The target is endodeoxyribonuclease RusA.

Target sequence: MGFKTYKYRLPFKPDTVNSHWIITSRGKALSKEGKQFRKDVQNYIKLYKIYRFVGEIKVRIKLFFKDKRKRDVDNYLKGILDSFNGILWNDDSQIYCLQVTKELSKDNFFEIEIEGTE

Starting minibinder sequence: MEEIRKELQSVIKKYPEEGVTEDMYDKLLSIAEKLKEEASPEQQKELQDIIDYLKEKAKSSDNRNRVYFQMIVALKEIIDEIEKEQQ

A model of the two together, with the target as the first chain:
């Protein structure tokens, strides 16, 4: 228990807001892609036995895309944060600093770096 | 089984830092083939499906990291199942 910094590379393309959820007659629900994204995150956490953070955290997200298509970086935040909420941290209100960048890469993936108290 | 587990653990340990390496295709294929020798007939079917998926999808450029990750998870689950049954 103490102040820690963890950096994780997740090997899949992040979902946009529109790809993570669908609108139904009963309201917002996870899409097929959103369900799979959450499952992949859960498997990653289970495979590497990552601990939940308590208290205030700083989160840095780095998005890696294979092409230079126009992308708003904030379109990816909600799906990523939603997938870690309740798993790596208890509530998004714990985040006192959130940083997101995008980069060109040969593969689609993302990195998340979390600073805080475990 | 212990050697097979150690081979997969090496891949698991390196993956967060290195991602998909040039030899990962051959390593995962080899692990799957070796596991068939320890597996039940039902598990042999699952392993063949994994092998076929790897051969079909591993060279896809869109999401190859995800393909390899899914293979690592699937192989680990089968190893865990076989070892549990052998206890």
């Amino acid at each position: 228990m103490g102040f820690k910094t963890y950096k994780y590379r997740l090997p899949f393309k992040p979902d946009t807001v529109n790809s993570h959820w669908i609108i139904t007659s009963r309201g917002k629900a996870l899409s097929k892609e959103g369900k799979q994204f959450r499952k992949d995150v859960q498997n990653y956490i289970k495979l590497y036995k990552i601990y939940r953070f308590v208290g205030e955290i700083k989160v840095r997200i780095k998005l890696f895309f294979k092409d230079k298509r126009k992308r708003d970086v904030d379109n990816y935040l909600k799906g990523i944060l939603d997938s870690f909420n309740g798993i790596l941290w208890n509530d998004d209100s714990q985040i006192y600093c959130l940083q997101v960048t995008k980069e060109l890469s040969k593969d689609n993936f993302f990195e998340i770096e979390i600073e805080g108290t475990e | 089984m212990e050697e097979i587990r150690k081979e997969l653990q090496s891949v698991i340990k390196k993956y967060p830092e290195e991602g998909v390496t040039e030899d990962m295709y051959d390593k995962l294929l080899s692990i799957a083939e070796k596991l068939k020798e320890e597996a039940s007939p039902e598990q042999q079917k699952e392993l063949q499906d994994i092998i076929d998926y790897l051969k079909e999808k591993a060279k896809s450029s869109d999401n190859r990291n995800r393909v390899y990750f899914q293979m690592i998870v699937a192989l680990k689950e089968i190893i865990d199942e076989i070892e549990k049954e052998q206890q």

Every structure and every change in binding described here is computed, not measured.

## Mutant 1: Glu18→Phe and Arg66→Asp

Binder Glu18 only grazes target Arg9. Binder Arg66 forms a salt bridge with target Asp40, lies against target Phe12 and shares a backbone hydrogen bond with target Pro11. Predicted binding strength for the mutant is far lower than for the starting design, and no reliable complex emerges. An aspartate facing Asp40 would plausibly be repelled, although Phe18 may contribute too. Neither substitution is kept.

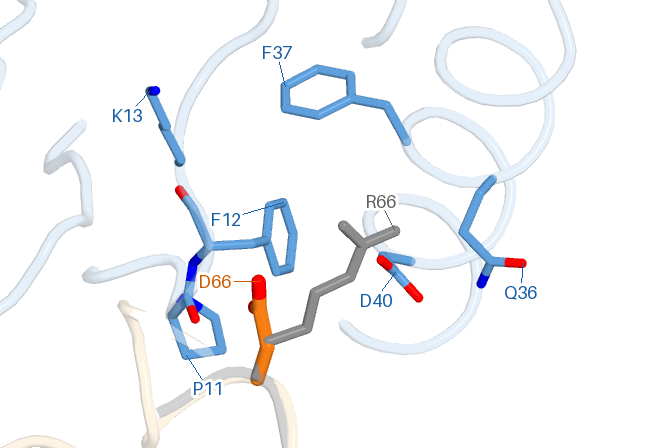
Arg66→Asp overlaid on the earlier pose, with the old side chain gray, the new one orange, and target residues including Pro11, Phe12 and Asp40 blue. Throughout, dashed lines are the polar contacts of just the one model drawn; the discussion ignores those that don't recur across predictions.

## Mutant 2: Tyr15→Ser

The ring of binder Tyr15 rests on target Pro11. In modelled binding, the serine mutant greatly underperforms the starting design and is dropped. Its placement on the target is uncertain. Aromatic rings stack well against proline, and serine is probably too small and polar to replace that surface.

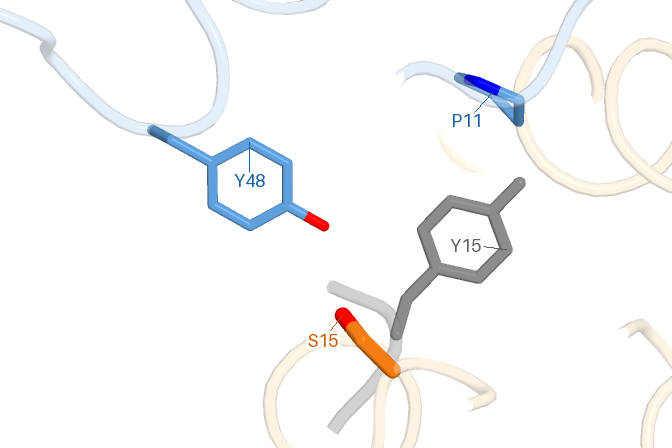
Tyr15→Ser overlaid on the earlier pose, beside target Pro11 and Tyr48.

## Mutant 3: Ile12→Thr and Lys76→Arg

Binder Ile12 nestles against target Leu47 and Tyr48, and its backbone hydrogen-bonds to the latter. Binder Lys76 also touches Leu47. Introducing both substitutions sharply lowers predicted affinity, so the starting design stays. No dependable binding mode is found. Threonine may weaken a hydrophobic contact, but its effect cannot be separated from the arginine's.

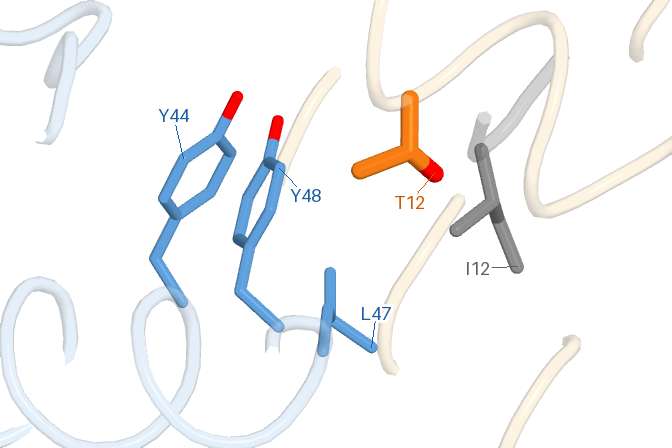
Ile12→Thr with target Tyr44, Leu47 and Tyr48.

## Mutant 4: Asn63→Glu

Asn63, in a binder loop, brushes target Pro11, Phe12 and Lys13. The computed result is tighter binding, making this the best design so far. Glu63 has no persistent contact in this model, but binder Asn65 gains a hydrogen bond to the backbone of target Asn108. The benefit may come from a better-seated loop, or from placing negative charge near target Lys13.

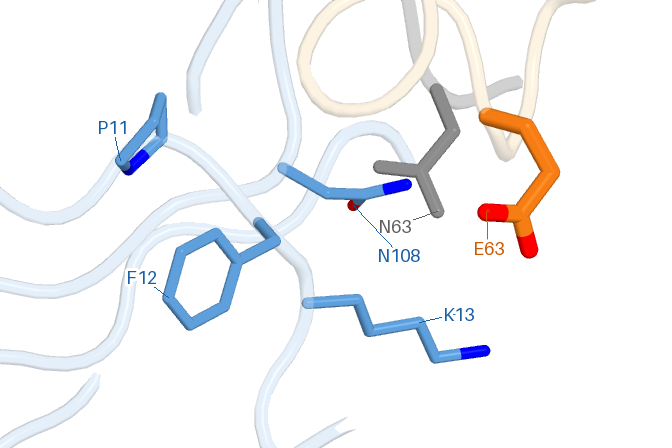
Asn63→Glu with target Pro11, Phe12, Lys13 and Asn108.

## Mutant 5: Arg64→Leu and Asn65→Leu

At the start of binder helix 4, Arg64 forms a salt bridge with target Asp107. Binder Asn65 touches target Pro11 and Asp107 and hydrogen-bonds to the Asn108 backbone. The mutant is predicted to bind better than the best design so far, and both leucines are carried forward.

Leu64 makes no lasting contact, while Leu65 lies against target Pro11, Asp107 and now Phe109. Added hydrophobic packing plausibly outweighs the lost polar bonds, though neither substitution is tested alone.

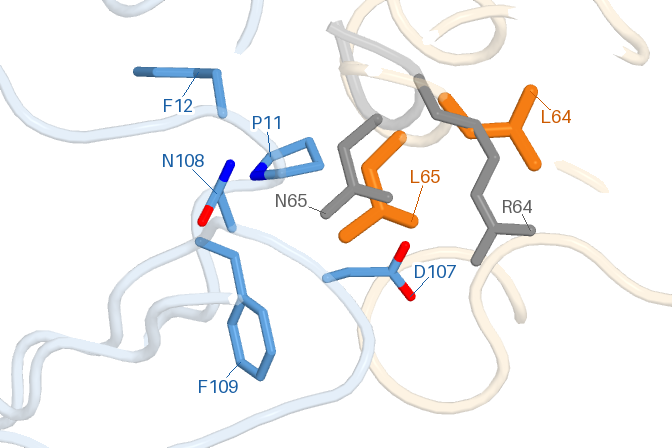
Arg64→Leu and Asn65→Leu near target Pro11, Asp107, Asn108 and Phe109.

## Mutant 6: Ile12→Glu and Asp62→Ala

Binder Ile12 covers target Leu47 and Tyr48, and binder loop residue Asp62 now forms a salt bridge with target Lys66. Modelled binding strength is far below that of the best design so far, and both substitutions are discarded. The binder cannot be placed reliably. Burying a charge against hydrophobic residues is likely costly, and removing the salt bridge may add to the penalty.

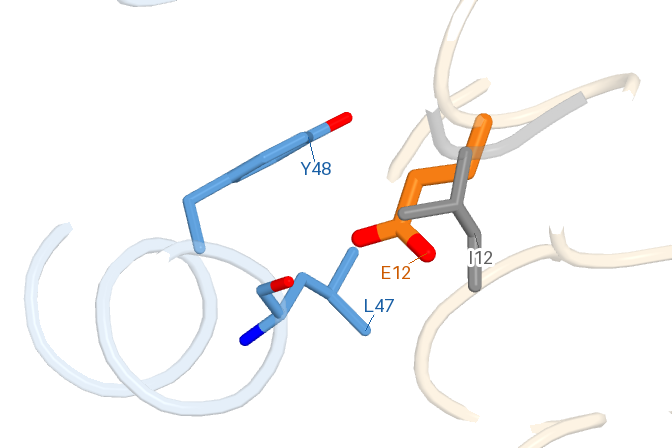
Ile12→Glu overlaid on the earlier pose, beside target Leu47 and Tyr48.

## Mutant 7: Glu63→Ala

In the best design so far, binder Glu63 touches target Lys13 and hydrogen-bonds to target Asn108. The alanine mutant underperforms that design in predicted binding, so glutamate stays. Ala63 holds no regular contact, and binder Arg66 loses its backbone hydrogen bond with target Pro11. Glutamate's reach and charge appear useful in this loop.

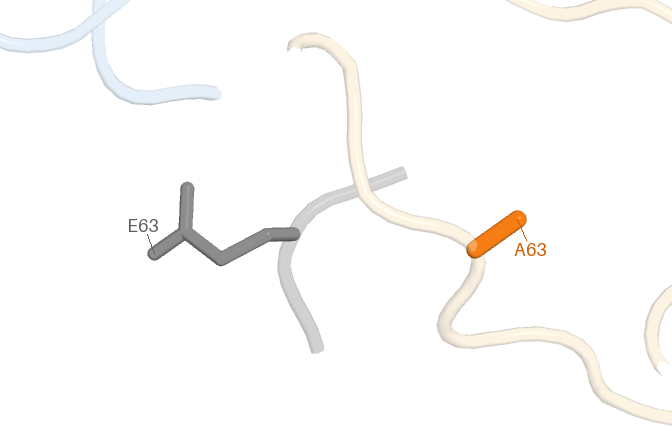
Glu63→Ala with the earlier binder overlaid on the new pose and no target residue near enough to draw.

## Mutant 8: Tyr15→Phe

This substitution removes only the hydroxyl from the binder ring that rests on target Pro11. Introducing it raises predicted affinity, and Phe15 is kept. The ring still meets Pro11, and binder Ile72 gains contact with target Leu47, although binder Arg66 loses its hydrogen bonds to the backbones of target Pro11 and Lys13. Together with the serine result, this suggests that the ring is what matters here.

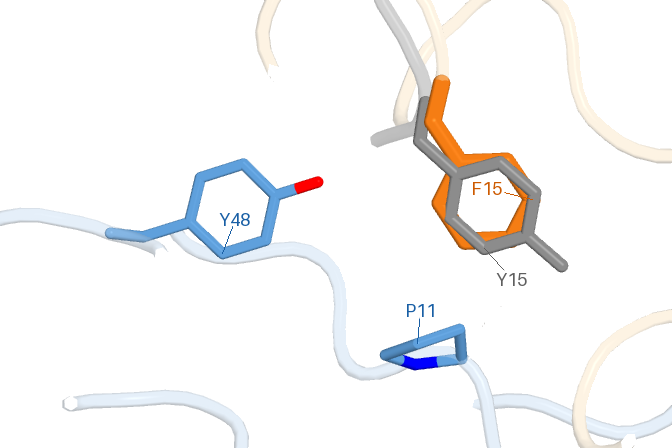
Tyr15→Phe with target Pro11 and Tyr48.

## Mutant 9: Val20→Thr and Ile72→Met

The backbone of binder loop residue Val20 hydrogen-bonds to target Lys106, while Ile72, in binder helix 4, touches target Leu47. The calculation gives tighter binding, and both substitutions join the best design so far. Thr20 only skims target Asp107, Met72 stays on Leu47, and binder Arg66 regains its backbone bond with target Pro11. Flexible methionine may fit the leucine better, but either substitution could be responsible.

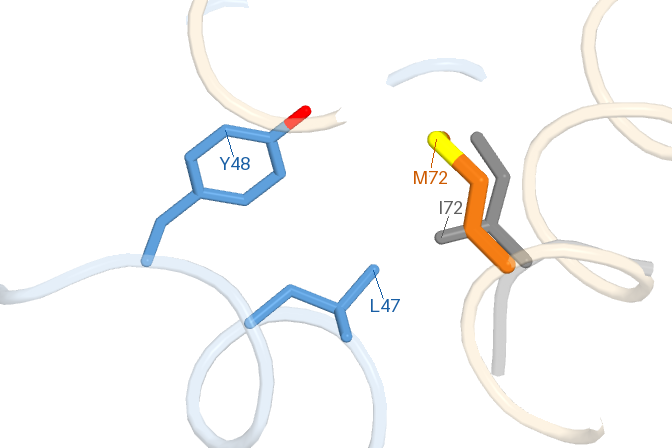
Ile72→Met with target Leu47 and Tyr48.

## Mutant 10: Lys76→Leu

Lys76, in binder helix 4, lies along target Lys46 and Leu47. The mutant is expected to bind about as well as the best design so far and is not adopted. Leu76 touches only Leu47, and binder Glu63 loses its packing against target Asn108. Lysine probably contributes through its hydrocarbon stem, which leucine can imitate.

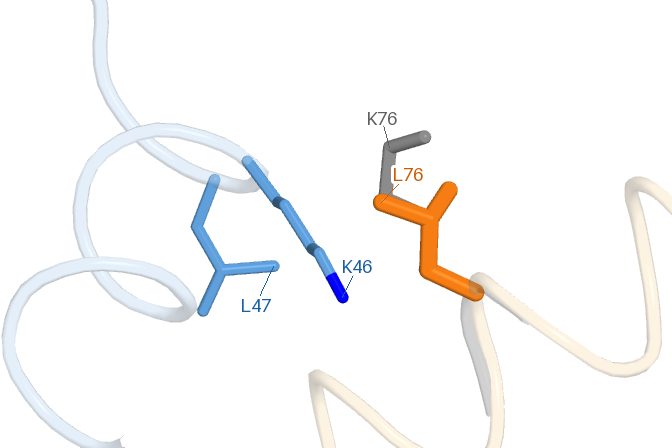
Lys76→Leu with target Lys46 and Leu47.

## Mutant 11: Gln70→Tyr

Gln70, in binder helix 4, just reaches target Gln36 and Asp40. Predicted binding strength is lower than for the best design so far, so glutamine remains. Tyr70 hydrogen-bonds to both residues and presses against Asp40, while binder Arg66 loses contact with Gln36. The bulky ring may crowd the arginine, so new contacts need not bring a net gain.

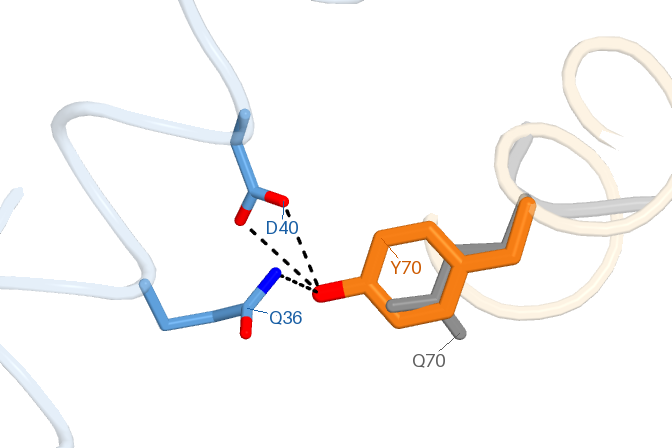
Gln70→Tyr with target Gln36 and Asp40.

## Mutant 12: Ala58→Val

Ala58, in binder helix 3, has no consistent contact with the target. The mutant's modelled binding parallels that of the best design so far, and alanine is retained. Valine makes no contact either, and its extra bulk appears tolerated.

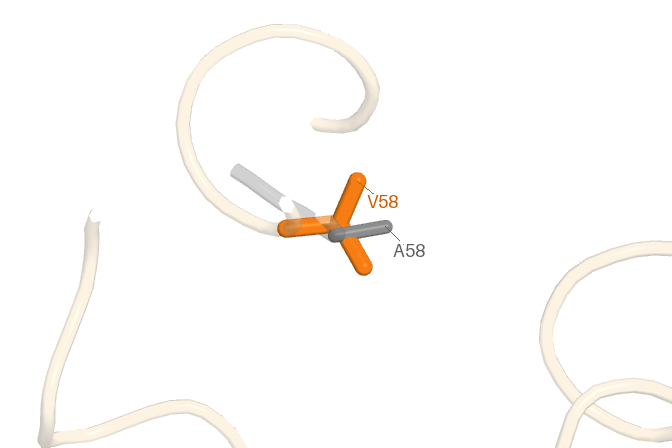
Ala58→Val, with no target residue near enough to draw.

## Mutant 13: Glu42→Lys

Binder Glu42 also sits in helix 3, off the interface. Reversing its charge leaves predicted affinity about the same, and the substitution is not kept. Lys42 finds no partner on the target, which is presumably too distant for the charge to matter.

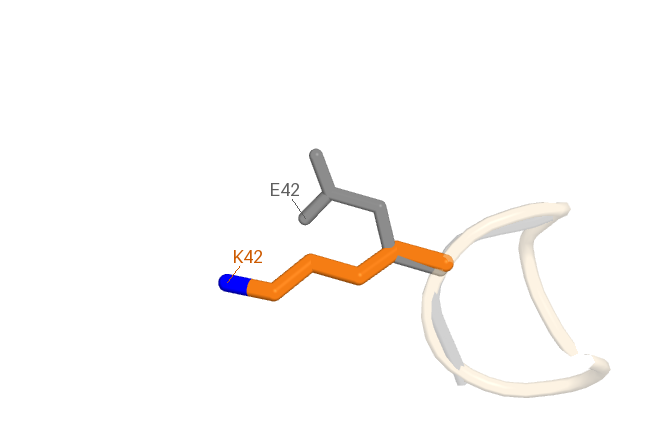
Glu42→Lys, with no target residue in range.

## Mutant 14: Pro16→Ile and Arg66→Gln

Pro16, in binder helix 1, touches target Tyr48 and hydrogen-bonds through its backbone to target Arg9. Binder Arg66 engages target Pro11, Phe12, Gln36 and Asp40. Computed binding is far weaker than for the best design so far, and the pair is dropped. No trustworthy complex results. Glutamine, like the earlier aspartate, cannot form the Asp40 salt bridge, a plausible cause, but both mutants carry a second substitution.

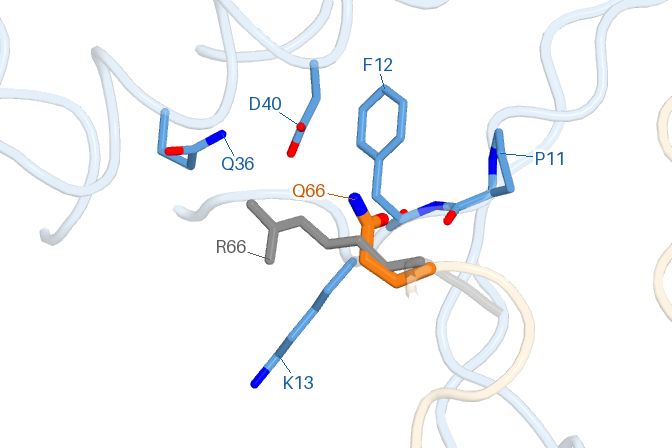
Arg66→Gln overlaid on the earlier pose, near target Pro11, Phe12, Gln36 and Asp40.

## Mutant 15: Glu63→Val and Val73→Ile

Binder Glu63 touches and hydrogen-bonds to target Asn108, while Val73, in binder helix 4, meets target Asn43 and Leu47. The mutant is predicted to bind much worse than the best design so far and is set aside.

Val63 loses hold of the target, whereas Ile73 keeps the same partners. Binder Arg66 loses its backbone bond with target Pro11, and binder Phe69 leaves target Asp40. The alanine result suggests that removing Glu63 explains part of the drop, and the larger Ile73 may also shift the helix.

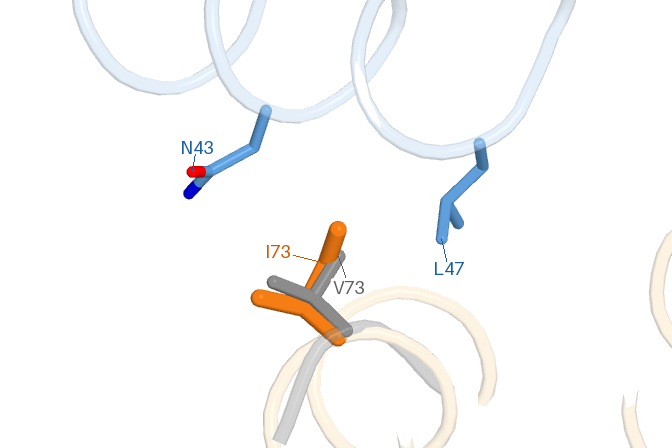
Val73→Ile with target Asn43 and Leu47.

## Mutant 16: Glu46→Ala

Glu46, in binder helix 3, does not engage the target. Modelled binding strength is about level with the best design so far, which stays unchanged. Ala46 makes no contact either. Packing lapses between binder Glu63 and target Asn108, and between binder Arg66 and target Gln36, apparently at little cost.

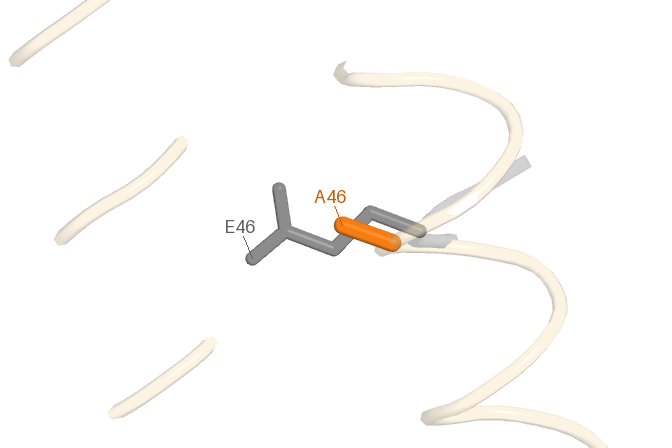
Glu46→Ala, with no target residue close enough to show.

## Mutant 17: Met24→Ile

Met24 lies in binder helix 2, without a regular target partner. In predicted binding, the mutant roughly matches the best design so far and is not carried forward. Isoleucine also stays off the interface, which probably explains why this hydrophobic exchange matters little.

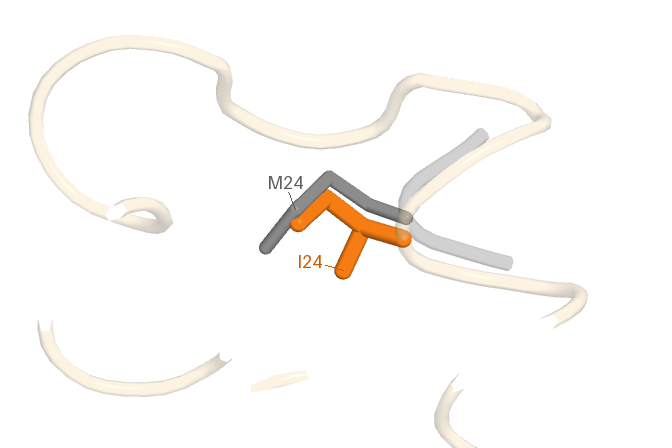
Met24→Ile, with no target residue nearby.

## Mutant 18: Asp62→Arg and Glu77→Ala

Binder Asp62 holds target Lys66 through a salt bridge and a backbone hydrogen bond. Glu77, in binder helix 4, forms a salt bridge with target Lys46. Introducing both substitutions roughly preserves predicted affinity, and neither is adopted. Arg62 keeps the backbone bond, but the salt bridges disappear. They may be worth little, as is common where water competes for charged groups.

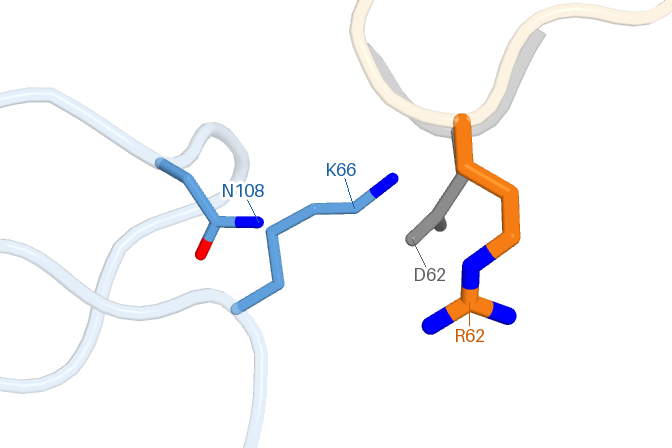
Asp62→Arg with target Lys66 and Asn108.

## Mutant 19: Phe15→Leu and Leu65→Glu

Binder Phe15 and Leu65 both rest on target Pro11, and Leu65 also meets target Asp107 and Phe109. The computed outcome is much weaker binding than for the best design so far, so neither substitution is kept.

Leu15 still touches Pro11. Glu65 gains a salt bridge with target Arg9, but loses Phe109 and brings its negative charge close to Asp107. Binder Pro16, Asp62 and Glu63 also lose polar bonds to the target. Repulsion and poorer hydrophobic packing are likely causes, with each substitution's share unknown.

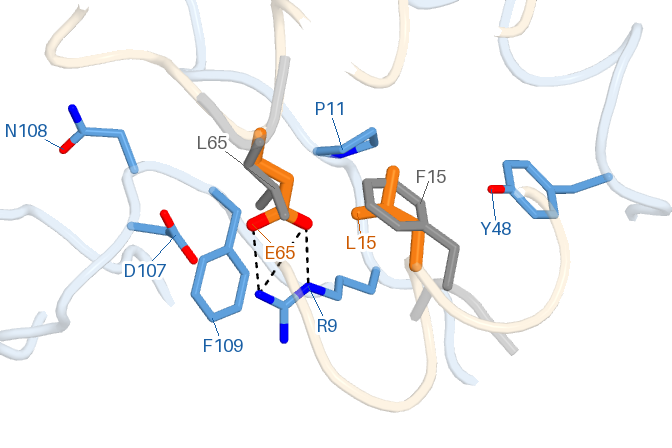
Phe15→Leu and Leu65→Glu near target Arg9, Pro11, Asp107 and Phe109.

## The best design overall

Mutant 9 is the best design overall and is predicted to bind far better than the start, with a confidently modelled interface. It carries Tyr15→Phe, Val20→Thr, Asn63→Glu, Arg64→Leu, Asn65→Leu and Ile72→Met.

Final sequence: MEEIRKELQSVIKKFPEEGTTEDMYDKLLSIAEKLKEEASPEQQKELQDIIDYLKEKAKSSDELLRVYFQMMVALKEIIDEIEKEQQ

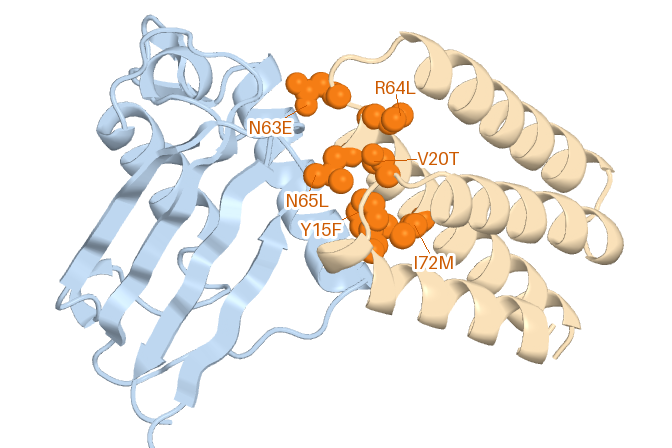
The whole final complex, with the target pale blue, the binder pale orange and side chains that differ from the start as orange spheres.

## What RusA wants from a binder

The predictions favor hydrophobic cover for two target patches. Around target Pro11 and Phe109, they favor an aromatic ring at binder position 15, with phenylalanine ahead of tyrosine, and a nonpolar residue such as leucine at 65. Around target Leu47 and Tyr48, the cover comes from binder Ile12, Pro16, Met72, Val73 and either lysine or leucine at 76. Binder Phe69 spans both patches, although no mutant tests it.

Among polar contacts, the predictions favor binder Arg66 facing target Asp40 and binder Glu63 near target Asn108. The salt bridges from binder positions 62 and 77 appear dispensable, and the substitutions tried away from the interface change little. Single substitutions support the preferences at 15 and 63, whereas those at 12, 16, 65, 66, 72 and 73 rest on paired changes.

On the binder, the models argue against polar or charged residues at 12, losing the ring at 15, small nonpolar residues at 63, negative charge at 65, replacing the arginine at 66 and a bulky tyrosine at 70.